# Side-chain changes in a minibinder against a Methylobacterium response regulator

The site on this response regulator receiver protein from Methylobacterium posed a problem of mixed chemistry. Its helices exposed hydrophobic side chains alongside acidic ones, and the adjoining loops included small residues that do little to shield the backbone. A binder had to cover the greasy surface without paying too much for stripping water from the polar groups around it.

Target sequence: MPIFIVDDDAAILSSARFMLEGEGYTVATFESGSKLIAAFPQAKPCCIVIDYVLPDMTGLDAYERVRSSGGTAPVIIITGHPSAAIREKVRQAGLPLVEKAFVEDLLSAIEAIGPLH

Starting design, a helical minibinder of 76 residues: NAADRFKAYVRGELAEIRRRFLAGELSREDVREKADALAAIGKERADQAPTDELRRQFGRVILMLYLTASIILALQ

Predicted starting complex, target first:
């Protein structure tokens, strides 16, 4: 089951794939919230990493739409500029938040999901 | 190790890119081109790495590079 990575930056998508495939994961990438949502209900990822700022919606909006479309996989929110408001909203949703400045925290959050590797 | 030295080099280059970008000396395309050049070096070193562990460490540096470049570009 693949890890889904959602970010509008093509270089982030390609480098995240390169890094995670090197760690032994299968990866699929999405450039928008709408493209992610369109994969459901058929898609069965092991987890979803979603940029909070997407061109068409927030990462939390995308999360809610995935859940409404039948997706049950664990979700990690990633962001480059976490405000207090963003931190609180993600906390209230019960989701882990990873700051883009700390790539090791992304790997730790993925590993905490369970037997993905 | 070689990945740690490359990481330190990349961090220094990103700090300079950030400074020049905020000073108006670099365009957004300049930042992307400089990040791509650093990533190309990292990918070449990853391909030549003698161990899988070192290769993975270079992969982490390349991702860090692009995440940081994304942060820099969002400052303007």
């Amino acid at each position: 089951m693949p890890i889904f990575i959602v970010d509008d930056d093509a270089a982030i998508l390609s480098s995240a794939r390169f890094m995670l495939e090197g760690e032994g994961y299968t990866v699929a990438t999405f450039e928008s919230g709408s493209k992610l949502i369109a994969a459901f209900p058929q898609a069965k990822p092991c987890c979803i990493v979603i940029d909070y700022v997407l061109p068409d919606m927030t990462g939390l909006d995308a999360y809610e739409r995935v859940r409404s479309s039948g997706g049950t996989a664990p979700v990690i929110i990633i962001t480059g500029h976490p405000s207090a408001a963003i931190r609180e909203k993600v906390r209230q949703a019960g989701l882990p938040l990873v700051e883009k400045a700390f790539v090791e925290d992304l790997l730790s959050a993925i590993e905490a999901i369970g037997p993905l590797h | 190790n070689a990945a740690d030295r490359f990481k330190a080099y990349v961090r220094g280059e990103l700090a300079e890119i950030r400074r020049r970008f905020l000073a108006g000396e670099l365009s957004r395309e300049d930042v992307r081109e400089k990040a791509d050049a650093l990533a190309a070096i990292g990918k070449e070193r990853a391909d030549q790495a003698p161990t899988d562990e070192l290769r993975r460490q270079f992969g982490r540096v390349i991702l860090m590079l692009y995440l940081t470049a994304s942060i820099i570009l969002a400052l303007q």

Every structure and binding outcome here was computed, and none was measured in an experiment. Each variant was made from, and compared with, the working design, meaning the best one up to that point. All changes were in the binder.

## R55I

Binder R55, on helix 3, lay against target F18 and was changed to isoleucine. The change was predicted to diminish binding sharply. I55 made no lasting contact with the target, and binder A46 also lost its contact with F18. The long stem of arginine can serve as a hydrophobic surface, and isoleucine was probably too short to reach the ring from here.

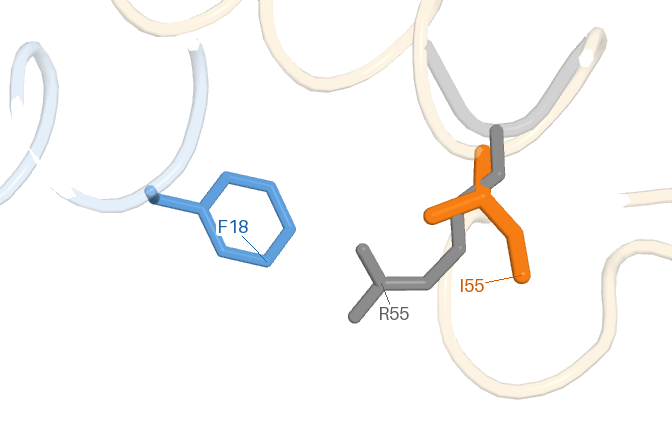
R55I beside target F18, with the old side chain in gray, the new one in orange and the target in blue. The close-ups each come from a single predicted structure, whose polar contacts are dashed; the text follows the consensus of the predictions, so the two can differ.

## L63D and L67D

Two leucines on helix 3 became aspartates. L63 had touched target S15, A16, M19 and V103, while L67 had touched target I12, K100 and V103. This variant underperformed badly in silico, and no reliable bound arrangement emerged. Burying carboxylates against a largely nonpolar surface was the likely cost, though the two changes could not be weighed separately.

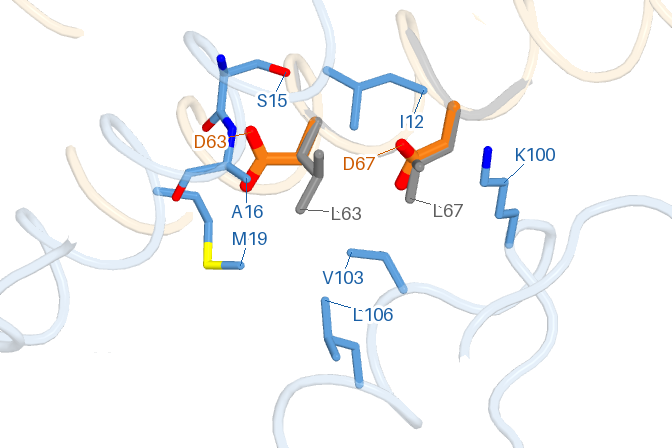
L63D and L67D laid onto the earlier design's pose, with target I12, S15, A16, M19, K100 and V103.

## R56Y and L67D

Here L67D, facing target I12, K100 and V103, was paired with a tyrosine in place of binder R56, which had rested on target G22 and E23. The pair was predicted to be severely damaging. The binder could not be placed with confidence. Aspartate at 67, shared with the previous variant, was a reasonable suspect, but neither change was tested alone.

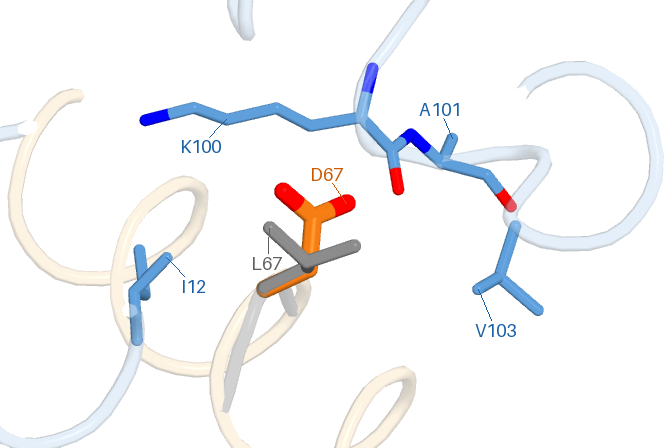
L67D laid onto the earlier design's pose, with target I12, K100, A101 and V103.

## L67Q

Binder L67, in contact with target I12, K100 and V103, was next changed to glutamine. The variant outperformed the start by a wide margin in silico and became the working design.

Q67 still lay against I12 and K100, and it now touched target A101 and formed a hydrogen bond to its backbone. Elsewhere, binder M64 gained contact with A101 and binder R60 with target V103, while binder I71 lost A101 and binder L75 lost target H81. Glutamine probably suited this border between helix and loop because its methylenes could cover nonpolar surface while its neutral amide satisfied a backbone group.

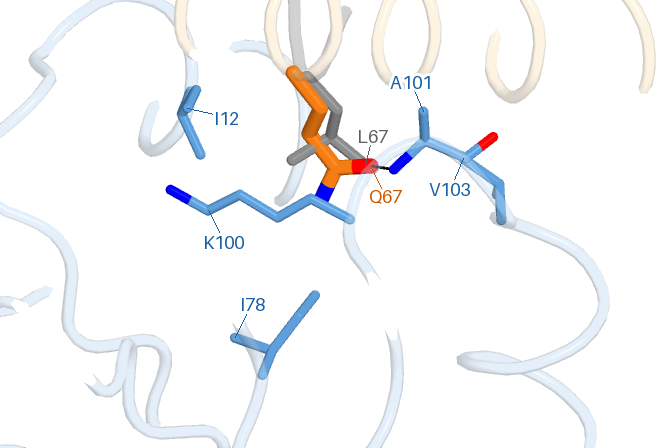
L67Q among target I12, I78, K100, A101 and V103.

## M64W

Binder M64, on helix 3, now rested on target A101 and was replaced by tryptophan. Predicted binding diminished greatly. W64 only grazed target A101 and V103, and binder Q67 lost its packing against A101. The rigid indole may have been too bulky to settle beside the loop without disturbing its neighbor.

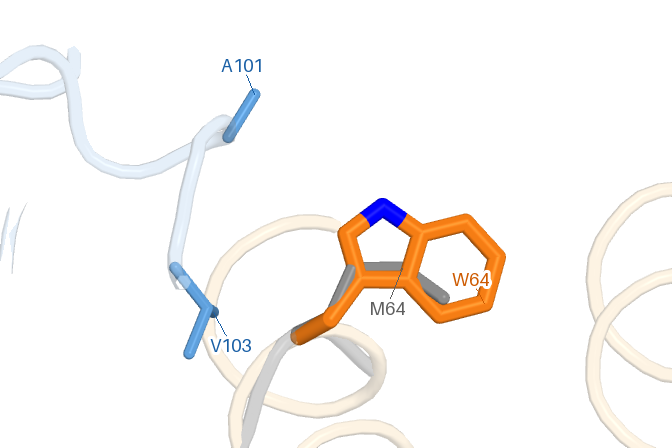
M64W next to target A101 and V103.

## R60A

In the working design, R60 on helix 3 stretched across target M19, V103 and L107 and formed salt bridges with target E23 and E104. Cutting it back to alanine was predicted to be highly damaging. The model gave no dependable placement for the binder. Alanine presumably removed two things at once: a stem that covered hydrophobic residues and a positive tip that paired with the acids.

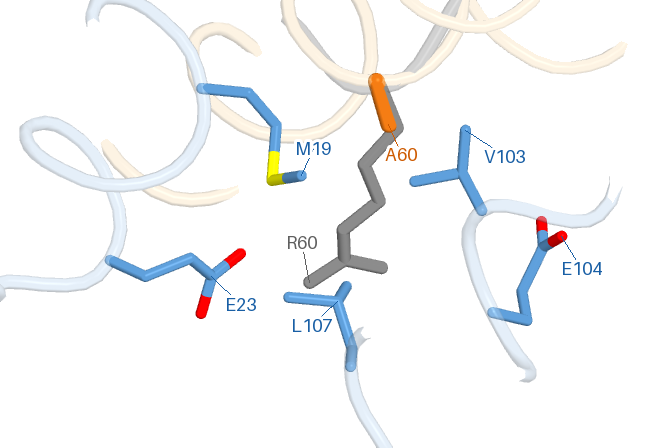
R60A with target M19, E23, V103, E104 and L107.

## G59F and R60K

Binder G59, which only brushed target F18 and M19, became phenylalanine, and R60, the partner of target E23 and E104, became lysine. The variant heavily underperformed the working design in silico, and its bound position was uncertain. A ring may not have fitted where glycine allowed a close approach, or lysine may have failed to span both acids as the broader guanidinium did. Either or both could have been responsible.

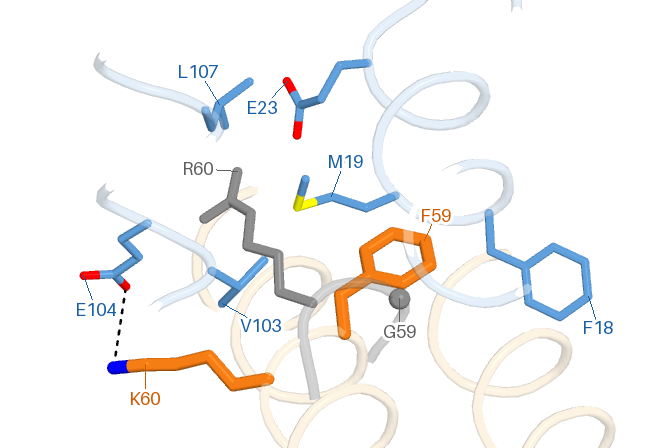
G59F and R60K with target F18, M19, E23, V103, E104 and L107.

## M64V

Valine took the place of binder M64, which had leaned on target A101. This was predicted to diminish binding substantially. V64 nevertheless touched both target A101 and V103, and the only loss elsewhere was between binder A46 and target F18. Those contacts did not readily explain so large a drop, though valine's low helix propensity may have contributed.

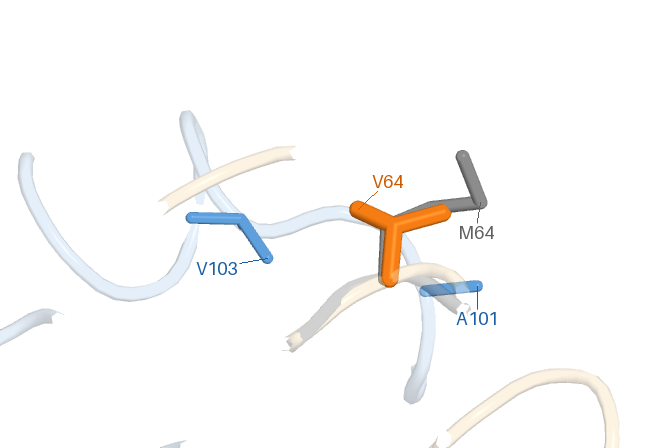
M64V next to target A101 and V103.

## L63P

Binder L63, seated against target S15, A16 and V103, was changed to proline. The prediction was a very damaging one, with no trustworthy bound structure. Proline lacks the backbone NH needed for helical hydrogen bonding, so it probably distorted the main binding helix as well as removing the leucine's packing.

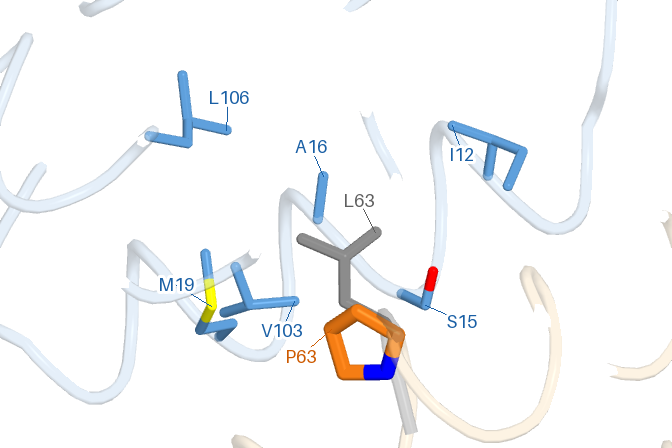
L63P facing target I12, S15, A16, M19, V103 and L106.

## I71K

Farther along helix 3, binder I71 touched target G80 and K100 and was swapped for lysine. In silico, the variant underperformed severely. Its position on the target could not be settled. A plausible reason was that the change put a positive charge near target K100, where there had been a nonpolar contact.

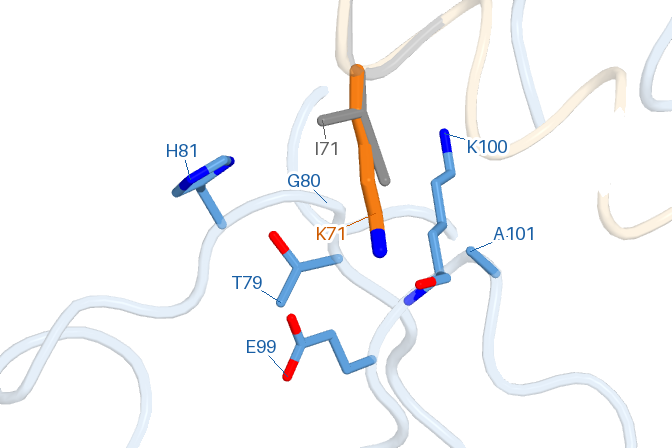
I71K laid onto the earlier design's pose, with target G80, H81, E99, K100 and A101.

## M64L

Leucine, close to methionine in size, replaced binder M64 at its contact with target A101. The change was predicted to be strongly damaging. L64 merely skimmed target A101 and V103, although binder A74 gained a contact with target H81. Leucine forms helices well, so helix propensity could not account for all the results at 64. Taken with tryptophan and valine, it suggested that the spot favored methionine's slender, flexible shape.

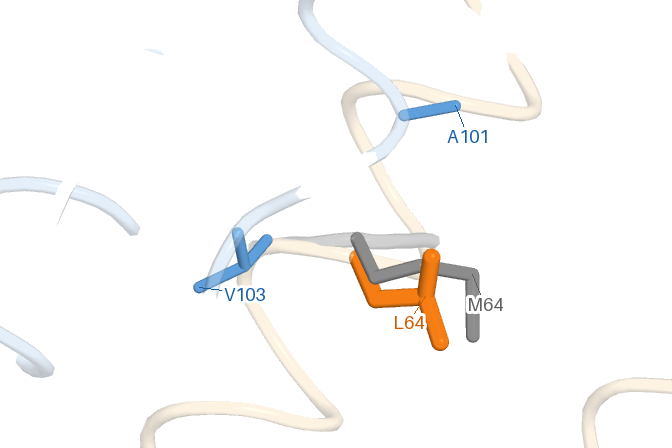
M64L next to target A101 and V103.

## L63N

Binder L63, the neighbor of target S15, A16 and V103, was changed to asparagine. Binding was predicted to diminish steeply. N63 formed a hydrogen bond with S15 and touched both that residue and target M19, and binder S70 gained a hydrogen bond to target K100. However, binder R60 lost target V103, binder M64 lost target A101, and binder Q67 lost its bond to the A101 backbone. The leucine probably helped seat the whole helix, and the new polar contacts did not appear to compensate.

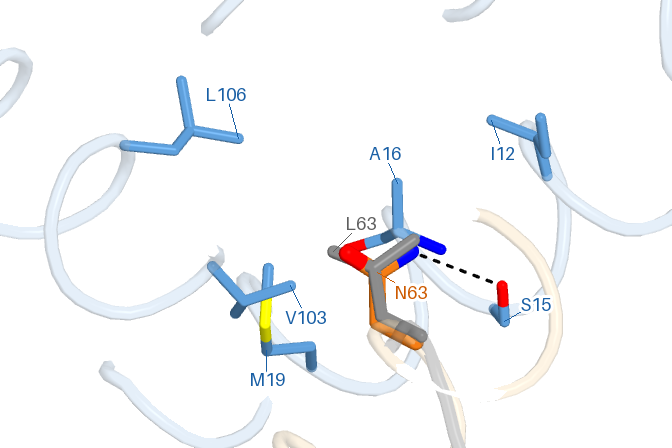
L63N facing target I12, S15, A16, M19, V103 and L106.

## R11E and A39G

Binder R11 on helix 1 became glutamate, and A39 on helix 2 became glycine. Neither original residue had a persistent contact with the target. Together the changes were predicted to boost binding, and both were carried forward with L67Q in the working design.

E11 and G39 made no steady contacts either, so the contacts did not explain the gain. An indirect effect on the binder's charge distribution or helix packing was possible, but neither change could be credited alone.

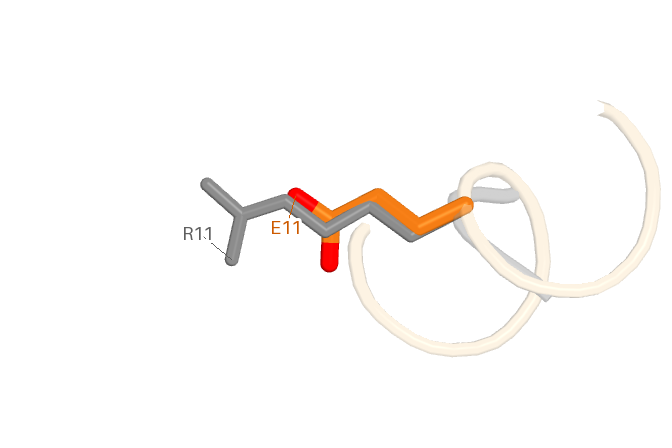
R11E on the binder, with no target residue near enough to be drawn.

## M64Q and Y66G

This variant put glutamine in place of binder M64, which touched target A101, and glycine in place of binder Y66, which covered target A11, I12 and S15. It greatly underperformed the new working design in silico.

Q64 lay against target V103, and G66 scarcely reached I12 and S15. Binder Q67 lost both its packing and its hydrogen bond with A101, and binder I71 lost target G80. Meanwhile, binder K43 gained a hydrogen bond to target S14, and binder I62 met target S15. The pattern suggested a shift away from the target's loops, though it could not be assigned to one change.

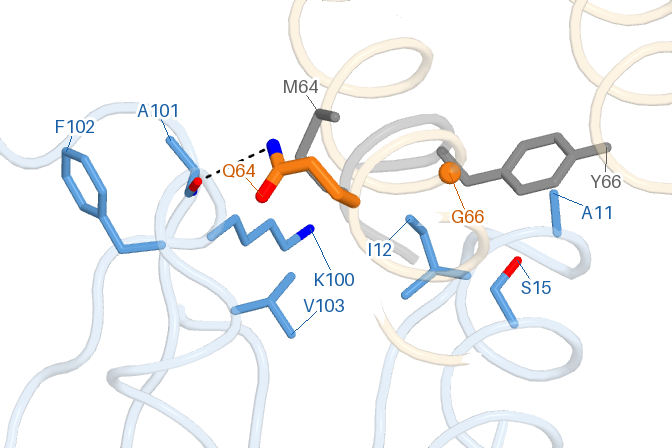
M64Q and Y66G with target A11, I12, S15, K100, A101 and V103.

## I71M

Methionine replaced binder I71, which had sat against target G80 and K100. The change was predicted to diminish binding, though less drastically than lysine had. M71 touched target G80 and A101 and made a backbone hydrogen bond with target H81, but it no longer lay against K100. A compact, branched side chain may have fitted here at a lower cost than a long, flexible one.

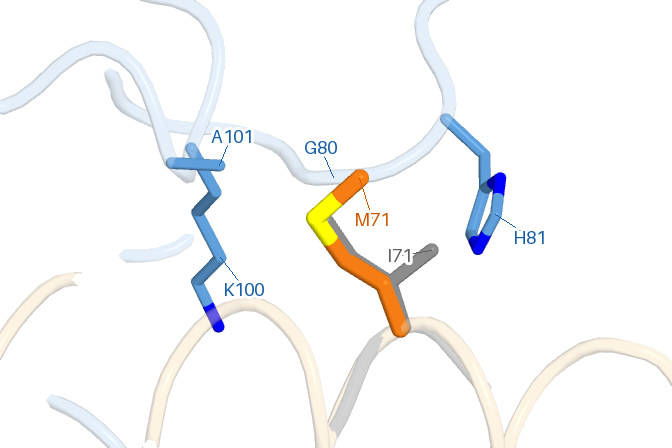
I71M beside target G80, H81, K100 and A101.

## Q67V

Binder Q67, which touched target I12, K100 and A101 and was hydrogen-bonded to the A101 backbone, became valine. The variant underperformed by a large margin in silico. V67 kept the same neighbors but could not make the hydrogen bond, and binder I71 traded target K100 for target H81. Since both leucine and valine fared far worse than glutamine, the amide's bond to the backbone was probably what set it apart.

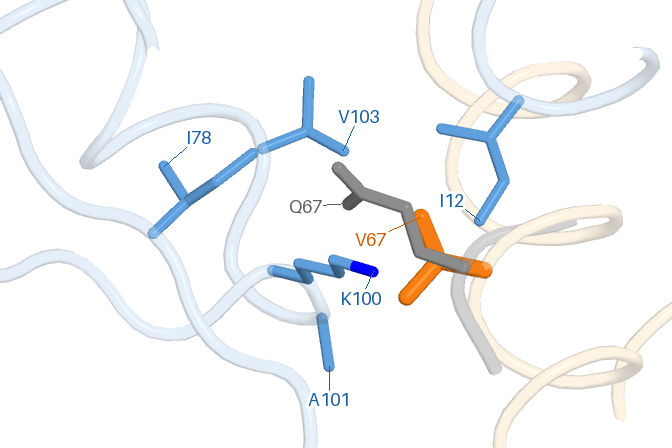
Q67V among target I12, I78, K100, A101 and V103.

## K43A and R60K

Binder K43, on helix 2 against target F18, became alanine. Lysine also replaced binder R60, which covered target M19, V103 and L107 and paired with target E23 and E104. The combination was predicted to be very damaging, and no convincing complex was obtained. Both variants containing R60K had now done poorly, hinting that positive charge alone was insufficient, but each carried a second change that could have caused the loss.

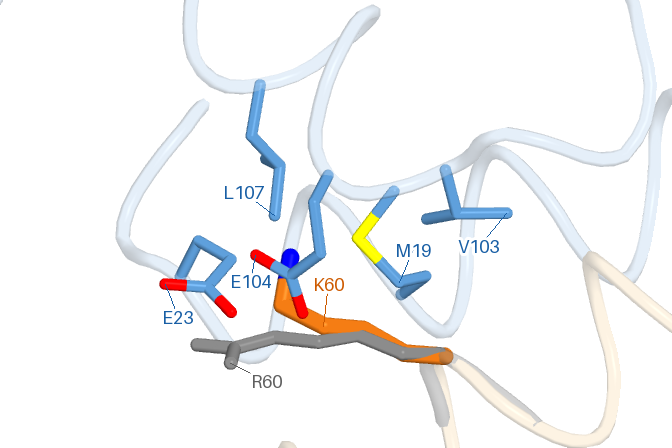
R60K with target M19, E23, V103, E104 and L107.

## I71V

Binder I71, touching target G80 and K100, was shortened to valine. The change was predicted to be tolerated, with binding about the same, and the working design kept isoleucine. V71 retained the contact with G80 but not with K100. This suggested that a compact, beta-branched group near G80 mattered more than reaching the lysine.

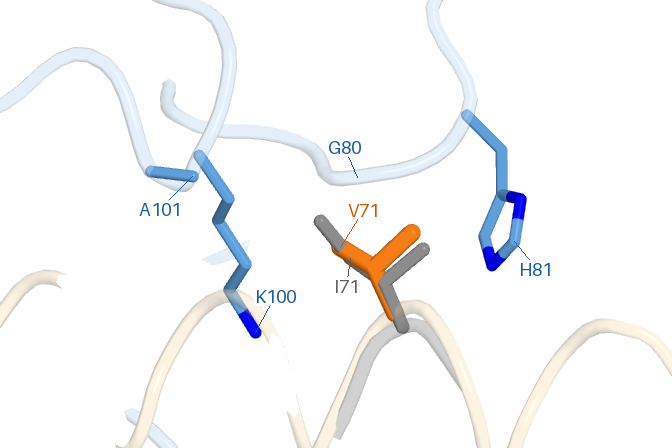
I71V beside target G80, H81, K100 and A101.

## The design with R11E, A39G and L67Q

The best design overall carried R11E, A39G and L67Q. It far outperformed the start in silico, and its interface was modelled with confidence.

Final sequence: NAADRFKAYVEGELAEIRRRFLAGELSREDVREKADALGAIGKERADQAPTDELRRQFGRVILMLYQTASIILALQ

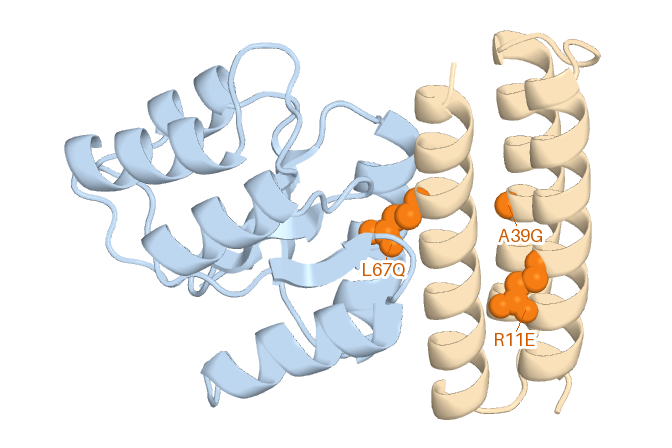
The whole final complex, with the target in pale blue, the binder in pale orange and the side chains that differ from the start as orange spheres.

## What the predictions favored against this target

Binder helix 3 carried most of the modelled interface. The predictions favored glutamine at 67, able to lie against target I12 and K100 while bonding to the A101 backbone. They favored leucine at 63, against target S15, A16 and V103, and arginine at 60, with its stem over hydrophobic residues and its tip between target E23 and E104. Methionine did best at 64, beside target A101, while 71 suited isoleucine or valine near target G80.

Around that center, binder R55 joined K43, A46 and I62 against target F18, and the long arginine was much preferred to isoleucine. Binder Y66 covered target A11, I12 and S15, and binder R56 met target G22 and E23, although neither was changed alone. E11 and G39, which had no steady target contacts, were supported only as a pair.

The predictions argued against proline or asparagine at 63, aspartates at 63 and 67 together, alanine at 60, bulky or branched replacements at 64, and lysine or methionine at 71. They also argued against a purely hydrophobic residue at 67. The favored binder covered the nonpolar surface with well-fitting side chains and placed a neutral hydrogen-bonding group where the target offered its backbone.